# Reshaping an antibody interface against a bacterial DUF1330 protein

The target was a bacterial DUF1330 domain-containing protein, possibly a single domain of it. Its binding site was almost entirely helical, with charged side chains lying among exposed hydrophobic ones.

Target sequence: MAAYFIVDIEVNDPQMYEEYRKLVGPTLERYGGKFLARGGATETIEGDWRPKRLVMLEFEDADQFKRWYYSPEYSEAREIRFKASSARAILVEGIVEGI

Starting antibody Fv: VH: QVQLVQSGAEVKKPGASVKVSCKAFGYPSDSLFIHWVRQAPGQGLEWVGWILLSRGIVNYAQKFQGRVTMTRDTSISTAYMELSRLRSDDTAVYYCARYAFTLRDGSIKDYWGQGTMVTVSS VL: DIQMTQSPSSVSASVGDRVTIACRASQSINNFLNWYQQRPGKAPQLLIYAVKFLVSGVPSRFSGSGSGTDFTLTINSLQPEDFATYYCQQYYKYPYTFGGGTKLEIK

Predicted structure:
Amino acid sequence: MAAYFIVDIEVNDPQMYEEYRKLVGPTLERYGGKFLARGGATETIEGDWRPKRLVMLEFEDADQFKRWYYSPEYSEAREIRFKASSARAILVEGIVEGI
Amino acid sequence: QVQLVQSGAEVKKPGASVKVSCKAFGYPSDSLFIHWVRQAPGQGLEWVGWILLSRGIVNYAQKFQGRVTMTRDTSISTAYMELSRLRSDDTAVYYCARYAFTLRDGSIKDYWGQGTMVTVSS
Amino acid sequence: DIQMTQSPSSVSASVGDRVTIACRASQSINNFLNWYQQRPGKAPQLLIYAVKFLVSGVPSRFSGSGSGTDFTLTINSLQPEDFATYYCQQYYKYPYTFGGGTKLEIK
Repeated sequence: MAAYFIVDIEVNDPQMYEEYRKLVGPTLERYGGKFLARGGATETIEGDWRPKRLVMLEFEDADQFKRWYYSPEYSEAREIRFKASSARAILVEGIVEGI
Repeated sequence: QVQLVQSGAEVKKPGASVKVSCKAFGYPSDSLFIHWVRQAPGQGLEWVGWILLSRGIVNYAQKFQGRVTMTRDTSISTAYMELSRLRSDDTAVYYCARYAFTLRDGSIKDYWGQGTMVTVSS
Repeated sequence: DIQMTQSPSSVSASVGDRVTIACRASQSINNFLNWYQQRPGKAPQLLIYAVKFLVSGVPSRFSGSGSGTDFTLTINSLQPEDFATYYCQQYYKYPYTFGGGTKLEIK
């Protein structure tokens, strides 16, 4: 079943974050990560959650996500994201598709 | 072919500095992390730090903070590691390395330089 | 710093044997663990990244397992070319520390 990586990012250093974007893109392509949302506008419908930059990624399954997330290649890129921003992130399991 | 080629062996006296070079061949961009790892004779591996060639961003192990400087020259795809105020326990082989990354054909590999022996003796 | 403790420090084994090498982290490193092989006089080479994923060209007789703090490298059906020293390395937090190494000697 598909896995969704959801990240709420506060960018503190935009130039450094742009370097992260250059680094992460190729890794997602190679590991089959697909953007569903990439910093698009958000509107708060209920509550007080006000995301800064919301990213949603789809992977074929949780194992494919882990292959990417724990890879040395992405780990290097992620350190640049950590220098440029703060974030909260979750992995959520998708529904099972019928026949 | 992807390759890392390092400068030759160095003999230094205590208190001196050494600068080791690592030239990268066959890499498609300067968005390239180069790690430095050393190995004293008969000992294990010790991580020194990394540099991102495109921006010159560095990260050093705390043990080396204040004595190590990593730089680059992107025009010749070369990373440098300089270690100052050398002492006898800095005697080691110094490796540069590209940690595992995915090649265009989907394979995952790491690449290491041949190593540079730095000997510090009176 | 995260301390990485390998055991045993050396092992002697025969061709065809199954060998296991343990690596223990002083705190959780999730799945951020590499295994390296270093042959005498050569630079290290990555065998396994993220605990269990084989690098291209590494024979399937090598496998990795574990999570959190306890990890294992296994060599099934030991071959003469596997004579080397093996290192684990964490890449969870700086500095990216290595284990002390395990020297594998062929009987």

All structures and outcomes here came from computational prediction rather than measurement, and real binding may differ. Binder residues carry H: for the heavy chain or L: for the light chain, while target residues have no prefix. Numbering is sequential along each chain. Each step was made on the current lead, the best design up to that point.

## The light-chain edge and CDR-H2

Step 1 combined L:F53Y in CDR-L2 with L:Y94S in CDR-L3. L:Phe53 had rested against Arg67, and L:Tyr94 against Glu79. Introduced into the binder, the pair improved predicted affinity, and the variant became the current lead.

L:Tyr53 kept the Arg67 contact and hydrogen-bonded to Asp63, which lost its salt bridge to L:Lys52. L:Ser94 made no lasting contact, but L:Tyr96 gained a hydrogen bond to Glu79, as did H:Thr102 to Tyr31. Adding a hydroxyl while keeping the ring plausibly helped at L:53, though neither change was tested alone.

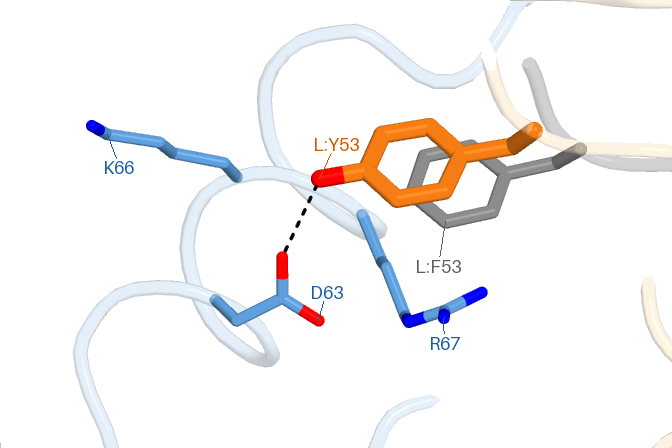
L:F53Y beside Asp63, Lys66 and Arg67, with the old side chain gray, the new one orange and target residues blue. Only one of the repeated predictions is pictured each time, with dashes for its possible hydrogen bonds; only those that persist from model to model count as bonds in the text.

For step 2, consider H:D30F, H:L52Y and L:Y53K. H:Asp30 in CDR-H1 had no regular partner, H:Leu52 in CDR-H2 touched Leu23, and L:Tyr53 spanned Asp63 and Arg67. Relative to the current lead, predicted affinity was lowered, and the changes were dropped.

H:Phe30 found no partner, while H:Tyr52 hydrogen-bonded to Glu19 and reached Ile80. L:Lys53 lost Asp63 and put a positive charge near Arg67, a repulsion that may have outweighed any heavy-chain gain.

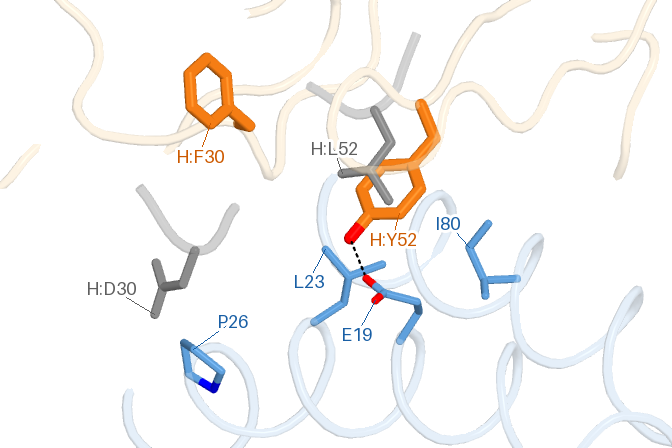
H:L52Y and H:D30F with target residues Glu19, Leu23, Pro26 and Ile80.

## The surfaces around Arg30 and Tyr70

Step 3 made H:D30V, again away from direct contact, with H:T102F and L:F32L. H:Thr102 in CDR-H3 had hydrogen-bonded to Arg30, Tyr31 and Glu73, and L:Phe32 in CDR-L1 had nestled among Tyr69, Tyr70 and Arg78. The computed effect was unfavorable for binding, so the lead stood.

H:Phe102 only grazed Arg30, and L:Leu32 retained just Tyr70. Either the missing hydrogen bonds or the reduced packing could have been responsible.

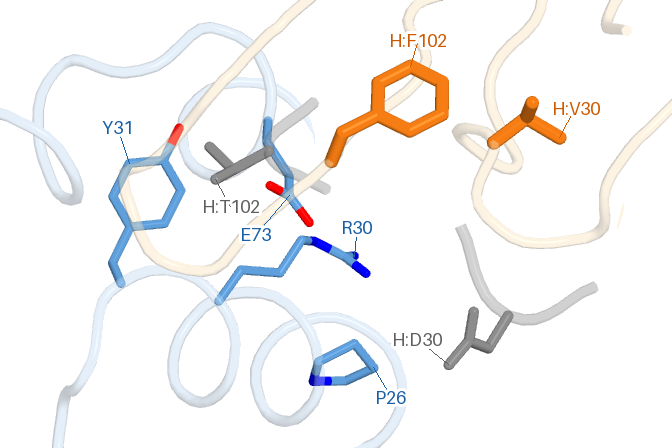
H:T102F and H:D30V with target residues Pro26, Arg30, Tyr31 and Glu73.

Step 4 joined H:D30Q and L:F32K, at positions just described, with L:Y96H in CDR-L3, where tyrosine had bonded to Glu79. The variant's predicted binding fell short of the current lead's, and it was set aside.

H:Gln30 stayed unengaged and L:His96 preserved the Glu79 bond. L:Lys32 hydrogen-bonded to Ser75 but left Tyr69 and sat close to Arg78, probably a poor setting for another positive charge.

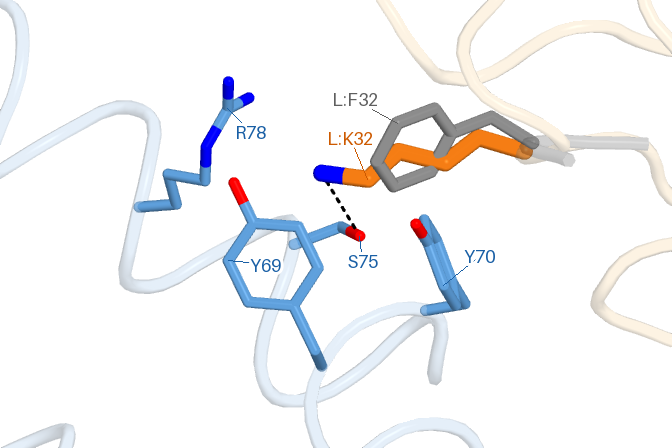
L:F32K among target residues Tyr69, Tyr70, Ser75 and Arg78.

## The heavy-chain loops over Leu23 and Glu76

Step 5 paired H:S31R with H:F101W, whose original side chains had merely brushed Leu23 and Glu73, respectively. Once they were introduced, predicted affinity was about the same, and the lead was retained.

H:Arg31 lay against Leu23 and hydrogen-bonded to the Lys22 backbone, while H:Trp101 remained marginal. Extra contacts thus did not guarantee a better prediction.

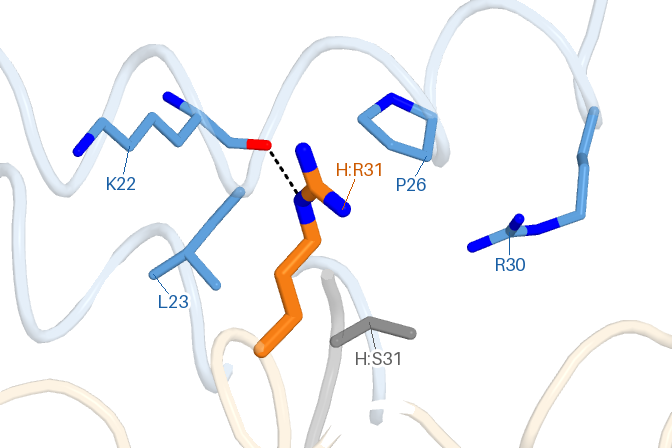
H:S31R near target residues Lys22, Leu23, Pro26 and Arg30.

Step 6 concerned H:R98Y, H:Y99R and H:I108A, all in CDR-H3. H:Arg98 had formed a salt bridge with Glu76, H:Tyr99 had skimmed Pro72 and Glu76, and H:Ile108 had just reached Tyr31. Compared with the current lead, expected affinity was reduced, and none was kept.

H:Tyr98 and H:Ala108 sat clear of the target, and H:Arg99 took over the salt bridge. H:Thr102 lost its Arg30 packing and Tyr31 bond, suggesting that the loop had settled differently even though the charge pair survived.

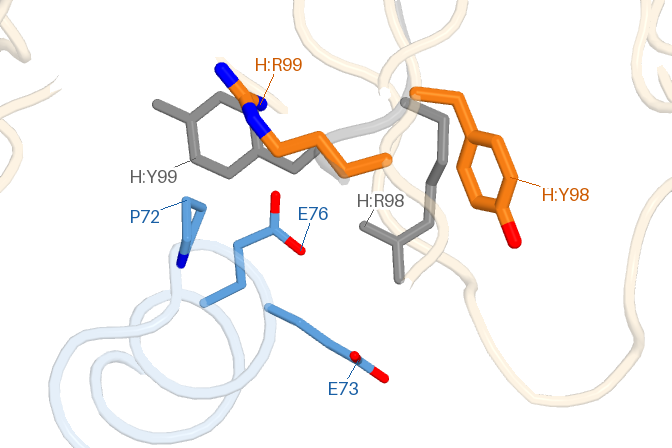
H:Y99R and H:R98Y with target residues Pro72, Glu73 and Glu76.

Step 7 comprised H:L52I, H:S54N and H:T102W. H:Leu52 had touched Leu23, H:Ser54 had hydrogen-bonded to Glu19, and H:Thr102 had engaged Arg30, Tyr31 and Glu73. The modelled effect on binding was strongly unfavorable, and the set was rejected.

Both new CDR-H2 residues lost hold of the target, and nearby H:Ile57 left Met16 and Ile80. H:Trp102 covered Arg30 and Tyr31 without the former hydrogen bonds. Loosening both loops together probably explained the large drop.

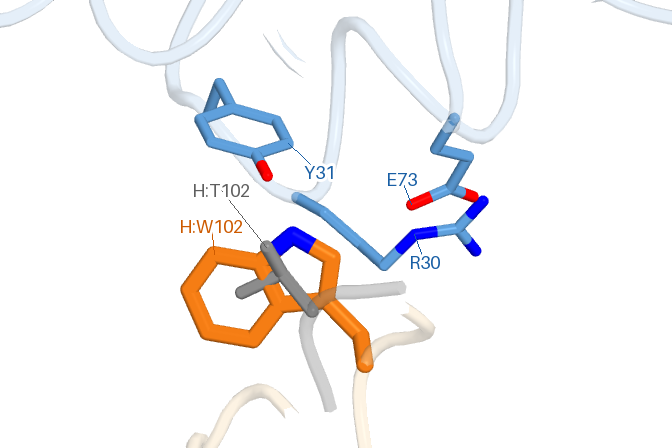
H:T102W beside target residues Arg30, Tyr31 and Glu73.

## The hydrophobic patches at Ile80 and Tyr70

Step 8 brought together H:F33M, L:F32I and L:A50W. H:Phe33 in CDR-H1 had lain across Leu23, Glu76 and Ile80, while L:Phe32 and L:Ala50 both met Tyr70. In predicted binding, the variant greatly underperformed the current lead and was discarded.

It could not be placed reliably on the target, so its contacts were unknown. Removing aromatic rings while crowding tryptophan into an alanine's space may have spoiled the fit.

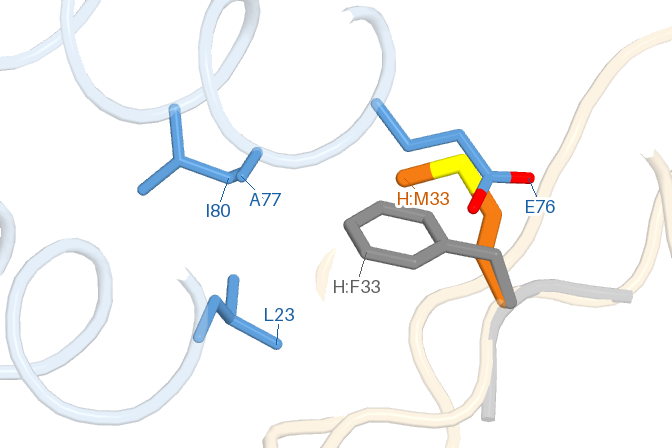
H:F33M, laid onto the earlier design's pose, with target residues Leu23, Glu76, Ala77 and Ile80.

Step 9 combined H:L52Y, H:I108F and L:N31L. The old residues had contacted Leu23, Tyr31 (faintly) and Tyr70, respectively. In the binder, these changes gave improved predicted affinity, and all were carried forward.

H:Tyr52 spread over Leu23 and Ile80 and hydrogen-bonded to Glu19, apparently suiting a hydrophobic patch with an acidic rim. H:Phe108 reached Arg30 and Pro72, L:Leu31 stayed on Tyr70, and L:Asn30 gained a hydrogen bond to that tyrosine. H:Tyr52 had made the same contacts in step 2, so the accompanying changes evidently mattered.

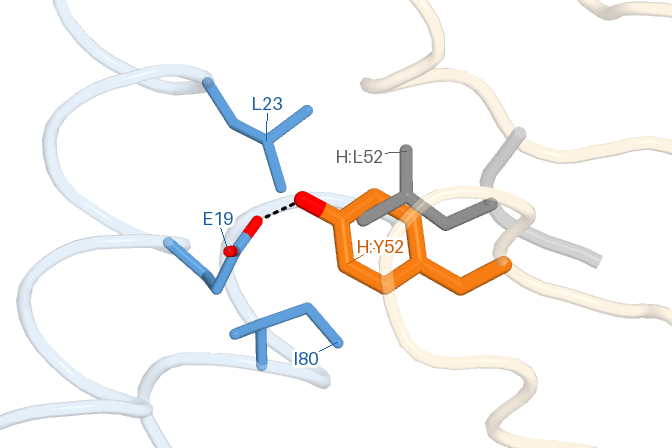
H:L52Y with target residues Glu19, Leu23 and Ile80.

For step 10, consider H:F33R and H:A100Y. H:Phe33 had covered Leu23, Glu76 and Ile80, and H:Ala100 had sat against Pro72. Predicted affinity fell far below that of the current lead, which stayed in place.

H:Arg33 formed a salt bridge with Glu76 but abandoned the hydrophobic residues. H:Tyr100 made no stable contact, and H:Tyr52 lost Glu19. The new charge pair seemingly could not repay these losses.

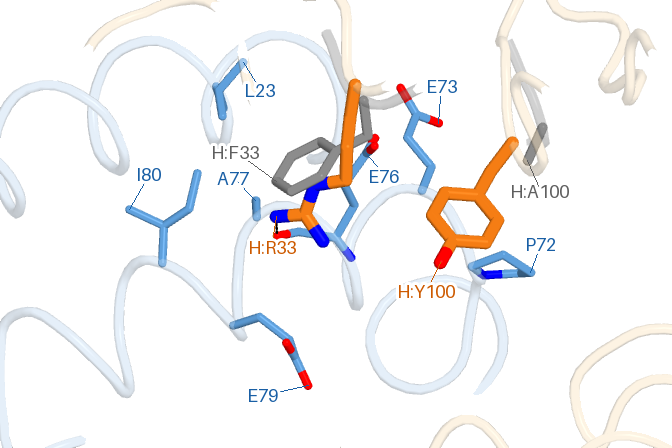
H:F33R and H:A100Y with target residues including Leu23, Pro72, Glu76 and Ile80.

Step 11 made H:Y52R, H:R55K and L:F32V. H:Tyr52 had linked Glu19, Leu23 and Ile80, H:Arg55 had leaned on Glu19, and L:Phe32 had met Tyr70 and Arg78. The predicted effect was highly unfavorable for binding, and nothing was kept.

H:Arg52 and H:Lys55 both formed salt bridges with Glu19, but the lysine also approached the like-charged Lys22. H:Arg52 missed Ile80, H:Ile57 left Met16 and Lys83, and L:Val32 held only Tyr70. Again, charge appeared a poor substitute for packing.

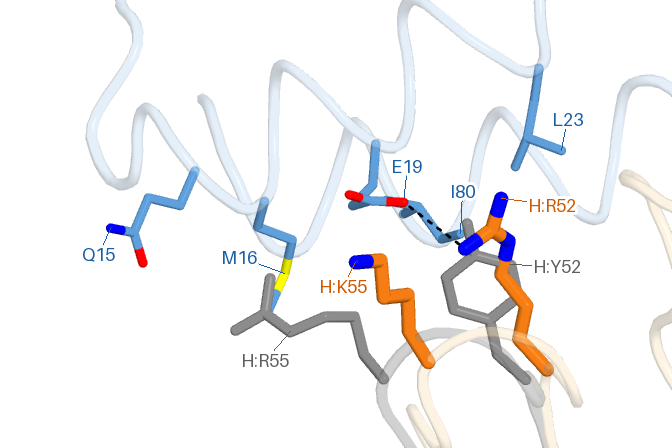
H:Y52R and H:R55K with target residues Gln15, Met16, Glu19, Leu23 and Ile80.

## The stretch from Arg67 to Ser75

Step 12 paired L:F32T, at the ring touching Tyr70 and Arg78, with L:Y91A. L:Tyr91 in CDR-L3 had hydrogen-bonded to the Tyr70 backbone and lain along Tyr70, Pro72 and Ser75. The variant's computed binding trailed the current lead's, so it was dropped.

L:Thr32 kept only Tyr70, and L:Ala91 scarcely reached Arg78. The smaller side chains probably left this surface underfilled.

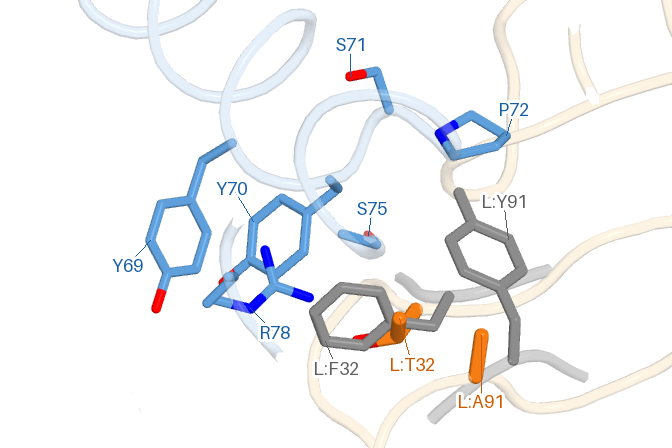
L:F32T and L:Y91A with target residues including Tyr70, Pro72, Ser75 and Arg78.

Step 13 combined L:N34M in CDR-L1 with the framework change L:Y49N. L:Asn34 had grazed Pro72, while L:Tyr49 had covered Ser71 and Pro72 and hydrogen-bonded to the Arg67 backbone. Introducing the pair compromised predicted affinity, leaving the lead unchanged.

Both new residues touched Pro72, but L:Asn49 reached neither Ser71 nor Arg67, and L:Asn30 lost Tyr70. Asparagine was perhaps too short to do the tyrosine's job.

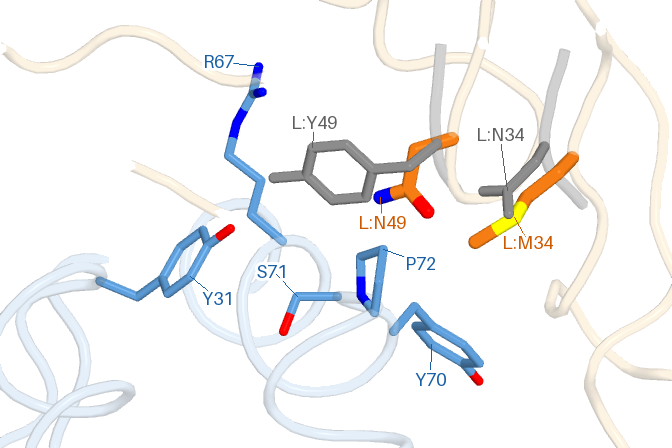
L:Y49N and L:N34M with target residues including Arg67, Ser71 and Pro72.

Step 14 involved H:Y99R and L:Y53L. H:Tyr99 had rested on Pro72, and L:Tyr53 on Asp63 and Arg67. Relative to the current lead, modelled affinity was lowered, and neither change survived.

H:Arg99 hydrogen-bonded to Ser75 and touched Glu76, while L:Leu53 kept only a faint contact with Arg67. As in step 2, losing the Asp63 bond was a plausible cost.

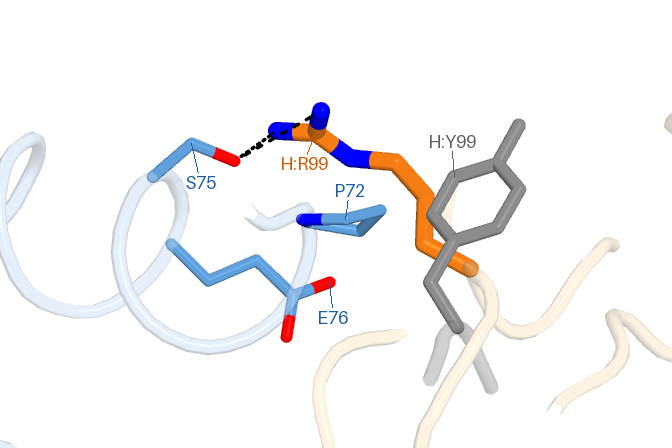
H:Y99R beside target residues Pro72, Ser75 and Glu76.

## CDR-H3 at Glu73 and the flanking loops

Step 15 comprised H:S31R, H:T102M and L:N30E. H:Ser31 had brushed Lys22 and Leu23, H:Thr102 by now only rested on Arg30, and L:Asn30 had bonded to Tyr70. The predicted effect was favorable for binding, and this variant became the current lead.

H:Arg31 lay against Lys22, and L:Glu30 kept the Tyr70 hydrogen bond. H:Met102 contacted Arg30 and Tyr31 while its backbone bonded to Arg30 and Glu73. Flexible methionine may have allowed bonds that the bulky rings of steps 3 and 7 did not, although its contribution was not isolated.

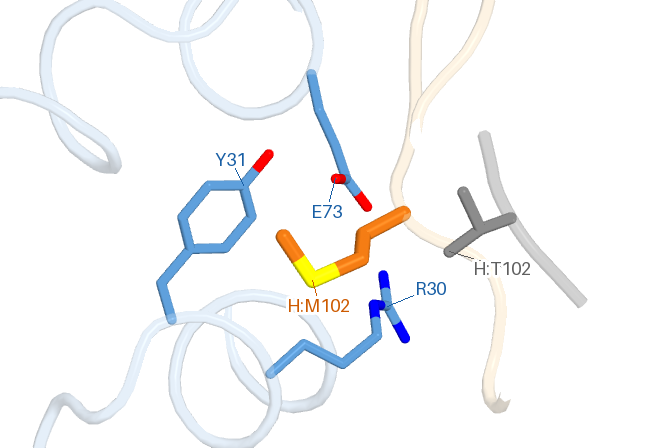
H:T102M with target residues Arg30, Tyr31 and Glu73.

Step 16 joined H:Y52A, H:A100M and L:F32Y. H:Tyr52 had engaged Glu19, Leu23 and Ile80, H:Ala100 had shared a backbone-to-backbone hydrogen bond with Glu73, and L:Phe32 had touched Tyr69, Tyr70 and Arg78. The variant's predicted binding lagged far behind the current lead's, and it was rejected.

H:Ala52 lost its hold on the target, H:Met100 only skimmed Glu73, and L:Tyr32 gained a hydrogen bond to Arg78 but lost Tyr69. The heavy-chain losses seemed the likeliest cause.

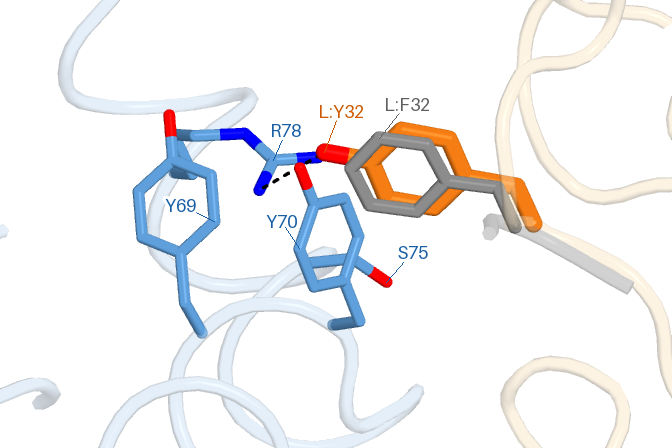
L:F32Y among target residues Tyr69, Tyr70, Ser75 and Arg78.

## The whole interface

The best design came from step 15, with a confidently modelled interface and far better predicted binding than the start. It carried H:S31R, H:L52Y, H:T102M, H:I108F, L:N30E, L:N31L, L:F53Y and L:Y94S.

Final sequence: VH: QVQLVQSGAEVKKPGASVKVSCKAFGYPSDRLFIHWVRQAPGQGLEWVGWIYLSRGIVNYAQKFQGRVTMTRDTSISTAYMELSRLRSDDTAVYYCARYAFMLRDGSFKDYWGQGTMVTVSS VL: DIQMTQSPSSVSASVGDRVTIACRASQSIELFLNWYQQRPGKAPQLLIYAVKYLVSGVPSRFSGSGSGTDFTLTINSLQPEDFATYYCQQYYKSPYTFGGGTKLEIK

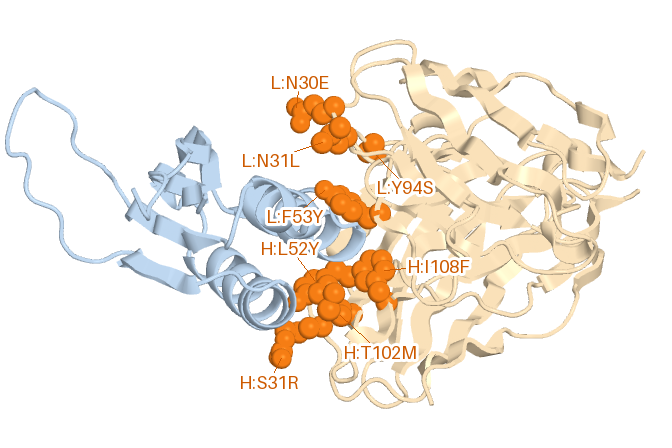
The final complex, with the target pale blue, the binder pale orange and side chains that differ from the start as orange spheres.

Because changes always came in groups, preferences at single positions remained inferences. On the heavy chain, the predictions favored aromatic cover for Leu23 and Ile80 from H:Phe33 and H:Tyr52, with hydroxyls from H:Tyr52 and H:Ser54 facing Glu19. In CDR-H3 they favored H:Arg98 opposite Glu76, a small residue at H:100, and methionine or threonine over a ring at H:102.

On the light chain, they favored L:Phe32, L:Tyr49 and L:Tyr91 around Tyr70 and Pro72, with L:Tyr53 reaching Asp63. They argued against positive charges beside Arg67 or Arg78, added bulk at H:100 and possibly L:50, and trading these aromatic contacts for small residues or salt bridges. Overall, the predictions favored rings on this target's hydrophobic patches, with hydrogen bonds to the acidic residues at their edges.